Designing a nanobody against thiamine-phosphate synthase

This site on thiamine-phosphate synthase poses a problem of mixed chemistry. It is built largely from loops, with acidic and basic side chains lying among neutral polar and hydrophobic ones. A binder must cover the nonpolar surface while giving any polar group it buries a partner in place of water.

Target sequence: MKLDLYLVTDATLSGERGVVETVRQAVNGGVTIVQLREKHGSAADQLRQLEELAEAIDGRADLVINDRLDVAVAARARGLRVGVHLGQGDDAVTRARAELGPDAIVGLTANTRAHREAVVLMDPGTIDYLGVGVIRPTTTKPDHPPALGVSGFREFAAHTELPCVAIGGVQFADVVPLRTAGAAGIALVSALCAAPHPAEAARMFLSEWQEAAR

Starting nanobody: EVQLQASGGGLVQAGGSLRLSCAASGRTYGIDVMAWFRQAPGKEREFVTAINLSFDYISYTDSVKGRFTISRDNAKNTVYLEMNSLKPEDTAVYYCATRNDWLEYDYDDEDNYDYWGQGTQVTVSS

A model of the two together, with the target as the first chain:
Amino acid sequence: MKLDLYLVTDATLSGERGVVETVRQAVNGGVTIVQLREKHGSAADQLRQLEELAEAIDGRADLVINDRLDVAVAARARGLRVGVHLGQGDDAVTRARAELGPDAIVGLTANTRAHREAVVLMDPGTIDYLGVGVIRPTTTKPDHPPALGVSGFREFAAHTELPCVAIGGVQFADVVPLRTAGAAGIALVSALCAAPHPAEAARMFLSEWQEAAR
Amino acid sequence: EVQLQASGGGLVQAGGSLRLSCAASGRTYGIDVMAWFRQAPGKEREFVTAINLSFDYISYTDSVKGRFTISRDNAKNTVYLEMNSLKPEDTAVYYCATRNDWLEYDYDDEDNYDYWGQGTQVTVSS
């Protein structure tokens, strides 16, 4: 499991190119893990999307689905290697591990001290990584929770042994500070989905990420 | 699949109070935001309030601040809307909605919500 460059899909931001072609190009550029994030559509629709994404990825990146454990289970029954990313709930991740088995990727959003403390109480191997954010506000509207920033991310990551992926408003300038702060990877939505050339955008972010390791 | 059942609506005099409930069932794990919207006759559906469980954060539209209070009972997967000092313009069908995605902070955008209840009627007479 490589978390270095993590794409979260968005159908609207991908535009006429579409999600599948955006993912194909981004993976060509070095994306290591893809999350299908689809807010609409039936279980059957999302299963078809996972099949198309798995074909476009062609084993070059890991694949997870947001929220829909039922779809992940169905995809695995069809032979796809699909994990899940869940937003909340200790019971949900325990169920996901039980239903998907020991080898599936299970991710969890965890942003607060209370979330981190709950994770410490989980059985080892229940989850594989934490999504930690947001780093910068993802809206211009004043009505939002406060962002963690790089400093808040550093504090969160210092108190867990699980890999932490930085997510939410991550910009190119944040890559080095986030890796220095202990990030195991960075997750991007608009920077890849809306990029004119997703492969080139992915190469830029991955190159900067790799440079930060030096 | 998440199923949402809103209840507690009714007829009340101006200045009165009502308490709405929204109970979630089915695949309820991973719910991050629970919200109330309303639709008055002949109008578009509008945002009322939301509670973001990941950040312990509550948002209200301006017209209900100080009069409405959202709360939840995690053990029952239920949110409540306590409506006080009701006005005739609060007359509407009240819908509850949920989403499992804290990445989008636009609470007033109904396209950001994944599951919707059937609604409950609130009528405030003058």
């Amino acid at each position: 499991m490589k978390l270095d460059l993590y794409l979260v899909t968005d159908a609207t931001l991908s535009g006429e190119r579409g999600v599948v072609e955006t993912v194909r190009q981004a993976v060509n550029g070095g994306v290591t893990i893809v999350q299908l994030r689809e807010k609409h559509g039936s279980a059957a629709d999302q299963l078809r999307q996972l099949e198309e994404l798995a074909e476009a990825i062609d084993g070059r990146a890991d694949l997870v689905i947001n929220d829909r454990l039922d779809v992940a289970v169905a995809a695995r029954a069809r032979g796809l290697r699909v994990g899940v990313h869940l937003g909340q709930g200790d019971d949900a991740v325990t169920r996901a591990r039980a239903e998907l088995g020991p080898d599936a990727i299970v991710g969890l959003t965890a942003n607060t001290r209370a979330h981190r403390e709950a994770v410490v109480l989980m059985d080892p191997g229940t989850i594989d990584y934490l999504g930690v954010g947001v780093i910068r506000p993802t809206t211009t509207k004043p009505d939002h929770p406060p962002a963690l920033g790089v400093s808040g991310f550093r504090e969160f990551a210092a108190h867990t042994e699980l890999p932490c992926v930085a997510i939410g408003g991550v910009q190119f300038a944040d890559v080095v500070p986030l890796r220095t702060a202990g990030a195991a990877g960075i997750a991007l939505v608009s920077a890849l989905c809306a990029a004119p050339h997703p492969a080139e955008a992915a190469r830029m972010f991955l190159s900067e990420w790799q440079e930060a390791a030096r | 699949e998440v199923q949402l059942q809103a209840s507690g609506g009714g007829l009340v005099q101006a200045g009165g109070s009502l308490r709405l409930s929204c109970a979630a069932s089915g695949r309820t794990y991973g719910i991050d935001v629970m919200a109330w919207f309303r639709q008055a006759p002949g109008k578009e559906r509008e945002f009322v309030t939301a509670i973001n469980l990941s950040f312990d954060y509550i948002s209200y539209t301006d017209s209900v601040k100080g009069r409405f209070t959202i709360s939840r009972d995690n053990a029952k997967n239920t949110v409540y809307l306590e409506m006080n000092s009701l006005k005739p313009e609060d007359t509407a069908v009240y819908y509850c909605a949920t989403r499992n995605d804290w990445l989008e902070y636009d609470y007033d955008d109904e396209d950001n919500y994944d599951y919707w209840g059937q609604g409950t009627q609130v009528t405030v007479s003058s």

All structures and binding outcomes here are computed predictions, with no experiment behind them. Numbering is sequential along each chain and follows no antibody scheme. Every change is made in the nanobody's binding loops (CDRs), on the best design so far, called the template.

1. The N52G variant is predicted to bind less tightly than the template. Neither has a reliable bound structure, so contacts cannot explain the loss. Glycine removes an amide side chain from CDR2 and may loosen the loop. The template keeps N52.

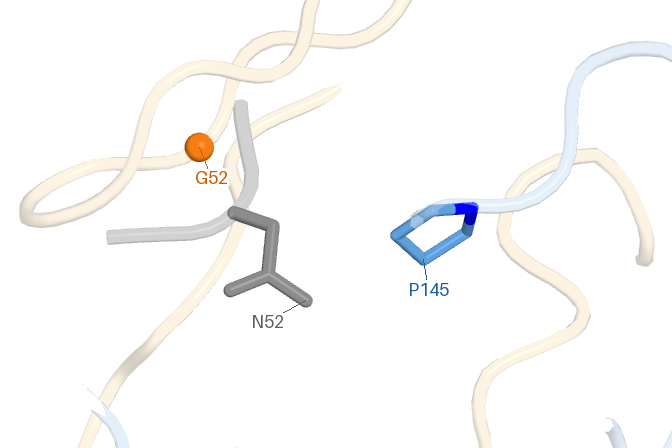
N52G is shown with target P145, the old side chain in gray, the new residue in orange and the target in blue. These views use one predicted model apiece and draw its polar contacts as dashes; the discussion ignores those that don't recur across predictions.

2. Consider L103F, which leaves predicted binding about the same. This CDR3 position stays hydrophobic but becomes aromatic. The nanobody's placement remains too uncertain to say what either side chain touches, and leucine stays.

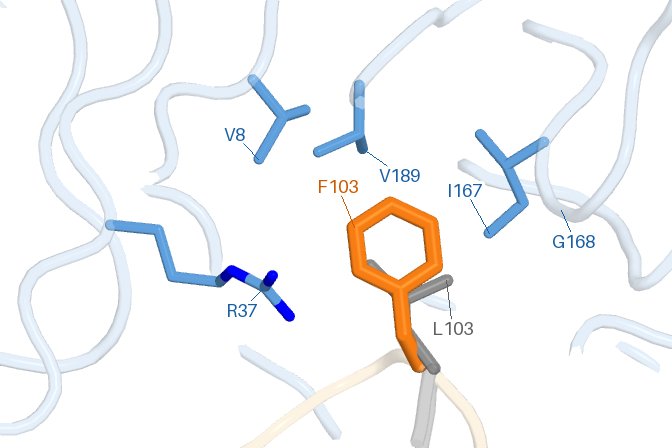
L103F is shown with target V8, R37, I167 and V189.

3. Modelling N100R suggests essentially unchanged binding. A short neutral amide in CDR3 becomes a long, positively charged side chain, but no dependable complex emerges to show a partner for it. The change is dropped.

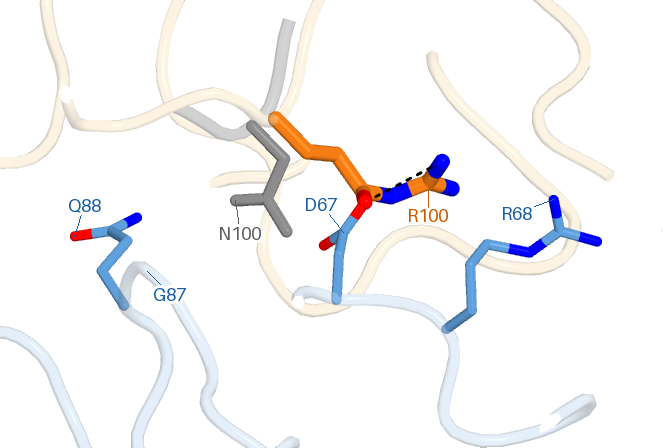
N100R is shown with target D67, R68, G87 and Q88.

4. For F55N+Y105K, the computed verdict is an impaired binder. CDR2 and CDR3 each trade an aromatic ring for a more polar side chain. Without a settled structure or separate tests, neither change can take the blame, and both are discarded.

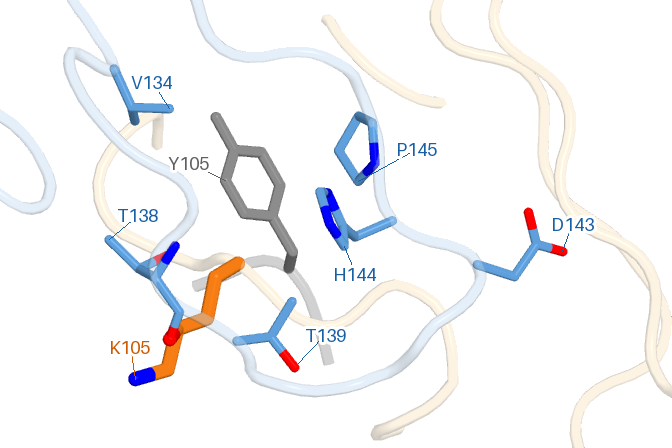
Y105K is shown with target V134, T138, D143 and P145.

5. S54Q is expected to make little or no difference to binding. Glutamine offers CDR2 a longer reach for hydrogen bonding, but the binding geometry is still unresolved. The starting nanobody remains the template.

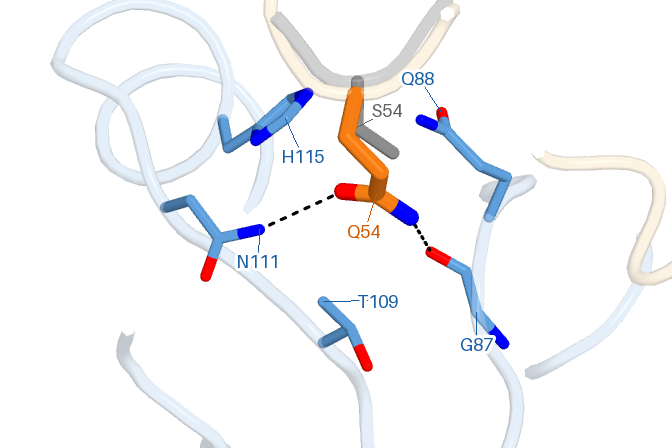
S54Q is shown with target Q88, T109, N111 and H115.

6. The Y105T variant is predicted to bind more tightly than the template. A credible complex now appears, in which T105 of CDR3 hydrogen-bonds to target T138 and rests against target P145. Threonine holds a hydroxyl and a methyl close to the backbone, which plausibly suits this target loop better than a long side chain. Y105T is carried forward.

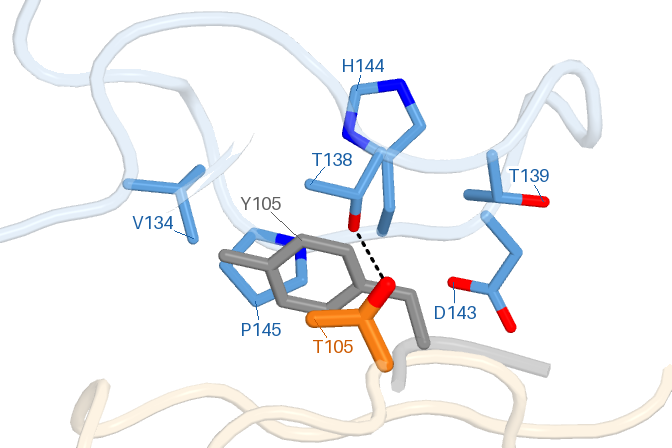
Y105T is shown with target V134, T138, H144 and P145.

7. Consider Y107M, which helps predicted binding. In CDR3, tyrosine lies against target P145, whereas methionine only grazes it, so local contact does not explain the gain. Elsewhere, binder S54 gains a hydrogen bond to target Q88, and binder W102 switches its hydrogen bond from target T109 to N66. Binder F55 and D101 lose packing against target G133 and R37, respectively. The benefit may come from this wider resettling, and Y107M joins the template.

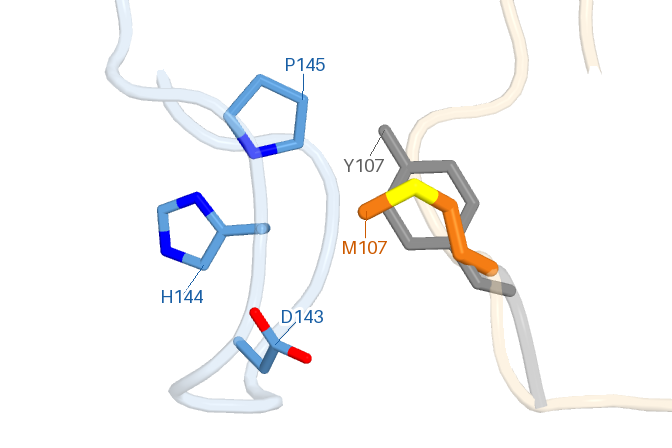
Y107M is shown with target D143, H144 and P145.

8. Modelling Y29D+D101E suggests far poorer binding, and the complex becomes uncertain again. In the template, Y29 of CDR1 lies against target L69, L86 and A92 and hydrogen-bonds to the L69 backbone. D101 of CDR3 forms a salt bridge with target R37 and contacts target K39. Placing a carboxylate on the hydrophobic patch is probably costly, although the pair does not isolate that effect. Neither change is kept.

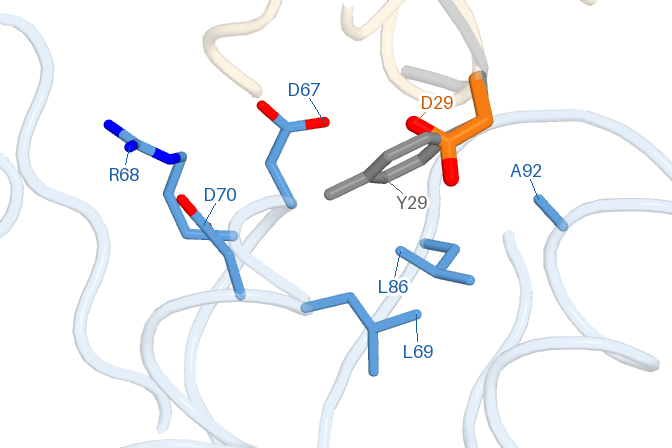
Y29D is overlaid on the template's pose, with target L69, D70, L86 and A92.

9. For Y29I+N100D, the computed verdict is a greatly impaired binder with no trustworthy placement. Isoleucine is hydrophobic but cannot supply tyrosine's ring or hydroxyl. In the template, N100 of CDR3 touches and hydrogen-bonds to target D67, so aspartate would set acid against acid. Either change could account for the loss, and the template stands.

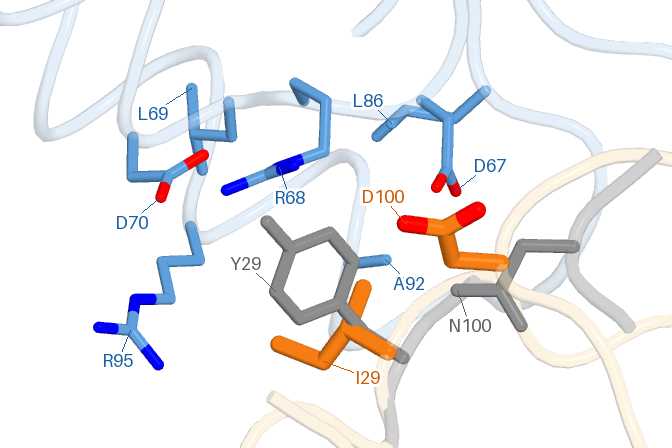
Y29I+N100D is overlaid on the template's pose, with target D67, L69, L86 and A92.

10. S59H is expected to impair binding. Serine in CDR2 hydrogen-bonds to target D143, whereas histidine merely presses against it. Binder Y57 likewise trades its bond to D143 for simple contact, and binder S54 loses its bond to target Q88. The larger ring seems to upset an arrangement of hydroxyls around the target carboxylate. S59 stays.

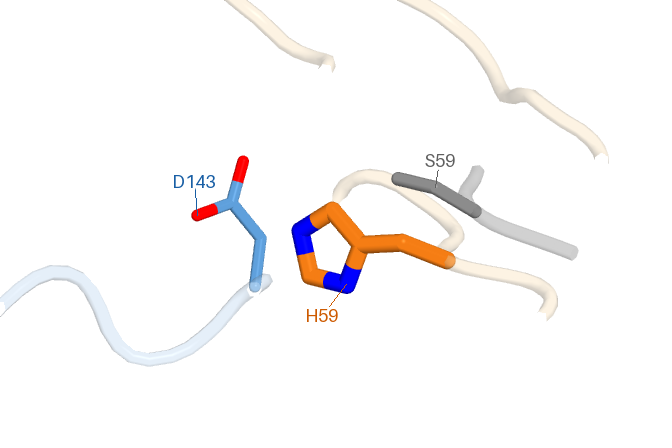
S59H is shown with target D143.

11. The D32N+L53F variant is predicted to bind more tightly than the template. In CDR1, D32 brushes target Q88, and N32 lightly touches target G87 as well. In CDR2, F53 keeps the backbone hydrogen bond to target H115 and adds packing against Q88. Binder D56 now touches and hydrogen-bonds to target T112, while binder S54 loses its bond to Q88. Removing a charge and adding a ring may each help, but their effects cannot be separated. Both enter the template.

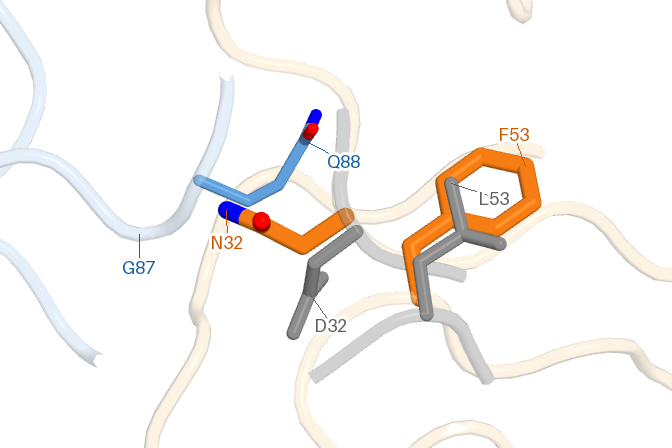
D32N+L53F is shown with target G87 and Q88.

12. Consider D101E alone, which hurts predicted binding. Glutamate preserves the CDR3 salt bridge to target R37 and even adds packing against target R37 and K39, so the contacts offer no clear cause. Its extra methylene may make the pairing more strained. The template keeps aspartate.

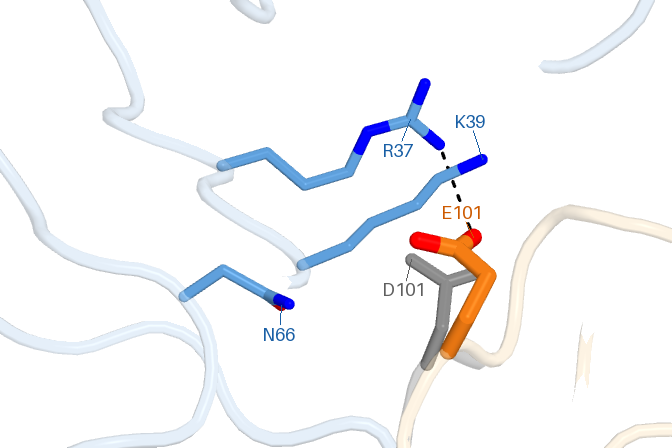
D101E is shown with target R37, K39 and N66.

13. Modelling S54F suggests far poorer binding. S54 in CDR2 hydrogen-bonds through its backbone to target N111, while phenylalanine instead lies against target T109, A110, N111 and H115. Binder W102 regains its bond to T109, but binder F53 loses its bond to H115 and binder D56 lets go of target T112. The ring apparently makes room for itself at its neighbours' expense, and it is not kept.

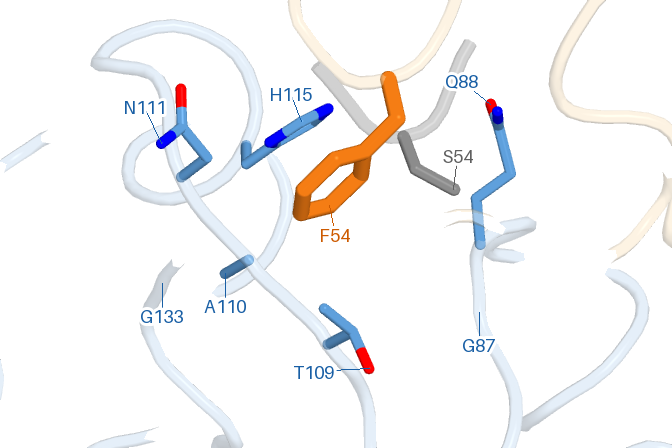
S54F is shown with target T109, A110, N111 and H115.

14. For D114E, the computed verdict is a roughly equivalent binder. Either acid at this CDR3 position only skims target K39, which suggests a peripheral role. Binder D56 loses its packing against target T112 at no evident cost. The template is unchanged.

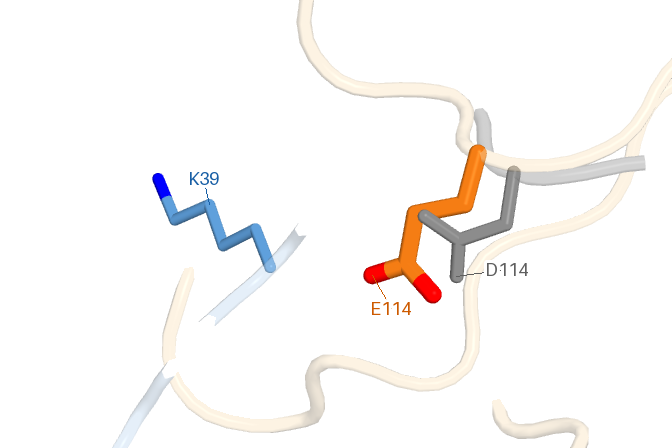
D114E is shown with target K39.

15. L103E is expected to impair binding severely. Leucine in CDR3 sits against target R37 and I167, whereas glutamate gains a salt bridge to R37 but leaves I167. Binder R99 now lies near the like charges of target R37 and K39. Binder F55 also loses target P145, and binder Y57 loses its hydrogen bonds to target D143 and the H144 backbone, though it touches D143. The salt bridge seems unable to repay these costs, so leucine stays.

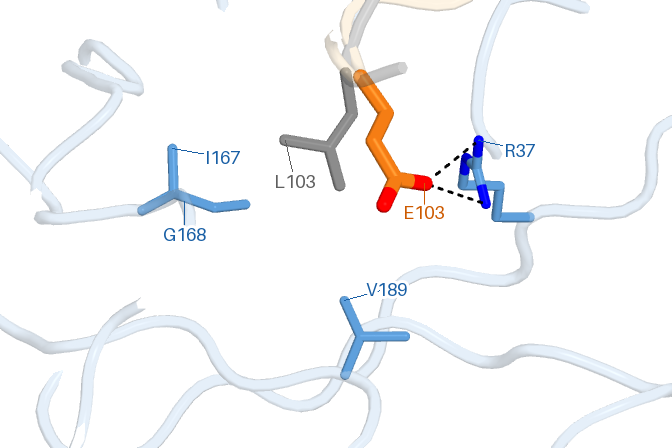
L103E is shown with target R37, I167, G168 and V189.

16. The F55L variant is predicted to bind far less tightly than the template. Phenylalanine in CDR2 spans target N111, V134 and P145, but leucine reaches only P145. Binder D56 loses its hydrogen bond to target T112, although binder S54 gains one to the backbone of target G87. Hydrophobicity alone appears insufficient without the ring's breadth. F55 is retained.

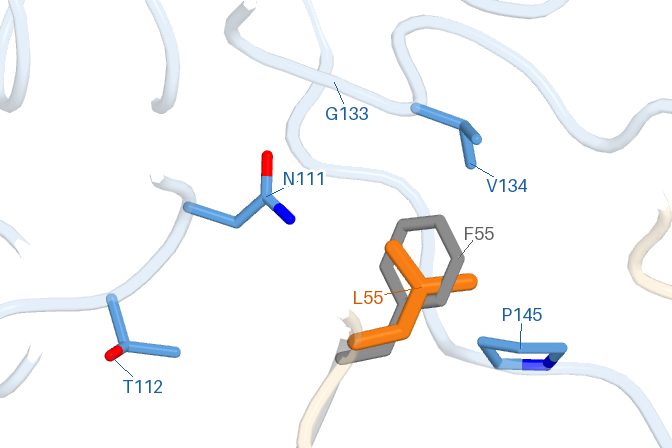
F55L is shown with target N111, T112, V134 and P145.

17. Consider S54R, which badly hurts predicted binding. The template has a backbone hydrogen bond from this CDR2 position to target N111, but the variant cannot be placed with confidence. Together with S54F, this suggests little room for bulk in the established interface. The neutral S54Q result comes from a template with no defined fit to disturb. Serine stays.

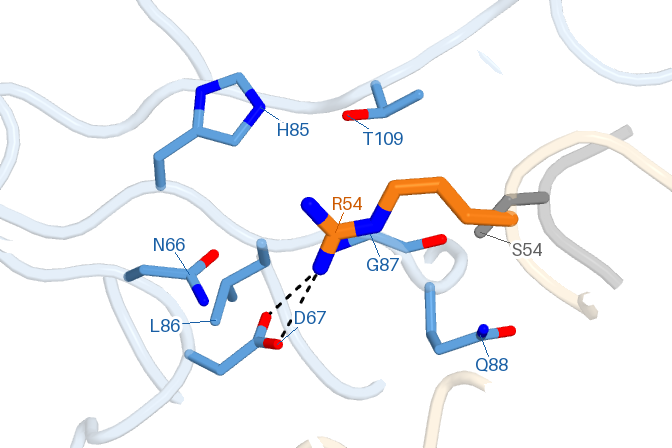
S54R is shown with target N66, H85, G87, Q88 and T109.

18. Modelling W102T suggests far better binding. Tryptophan in CDR3 hydrogen-bonds to target N66 and contacts target H85, G87, T109 and I167, while threonine touches and hydrogen-bonds to T109 alone. Elsewhere, binder Y29 gains contact with target R95, and binder D56 gains packing and a hydrogen bond with target H115. Removing the bulky indole may let CDR1 and CDR2 seat more closely. W102T is kept.

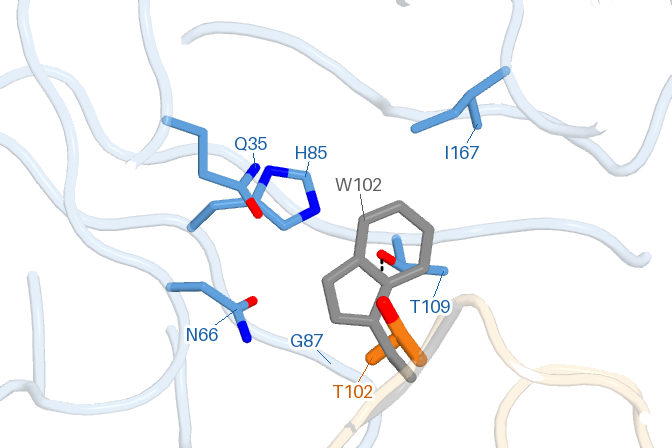
W102T is shown with target N66, H85, G87, T109 and I167.

The best design overall carries D32N+L53F+W102T+Y105T+Y107M. It has a confidently modelled interface and is predicted to bind far better than the starting nanobody.

Final sequence: EVQLQASGGGLVQAGGSLRLSCAASGRTYGINVMAWFRQAPGKEREFVTAINFSFDYISYTDSVKGRFTISRDNAKNTVYLEMNSLKPEDTAVYYCATRNDTLETDMDDEDNYDYWGQGTQVTVSS

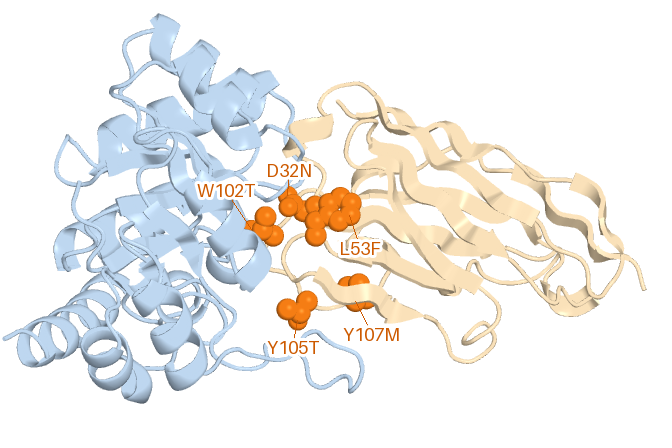
The final complex is shown with the target in pale blue, the binder in pale orange and the side chains that differ from the start as orange spheres.

Against this target, the predictions favor hydrophobic anchors shaped to their patches. Binder Y29 covers target L69, L86, A92 and R95, although it is varied only alongside other changes. Binder position 55 does better with an aromatic ring across target N111, V134 and P145, and position 103 with a nonpolar side chain against target R37 and I167. Binder N32 and F53 are favored as a pair.

Around these anchors, the predictions favor compact polar residues on the binder: serine at 54 by target N111, serine at 59 for target D143, aspartate at 101 for target R37, and threonines at 102 and 105 for target T109 and T138. The final model also has hydrogen bonds from binder D56 to target T112 and H115, binder Y57 to target D143 and H144, and binder N100 to target D67. Salt bridges join binder R27 to target D67, and binder D106 and D108 to target K141, though no variant tests them.

The predictions disfavor bulk at binder positions 54, 59 and 102, a longer acid at 101, an acid at 103 and loss of the ring at 55. They tend to favor side chains that leave room for the surrounding hydrogen bonds, even when a larger residue would touch more of the target.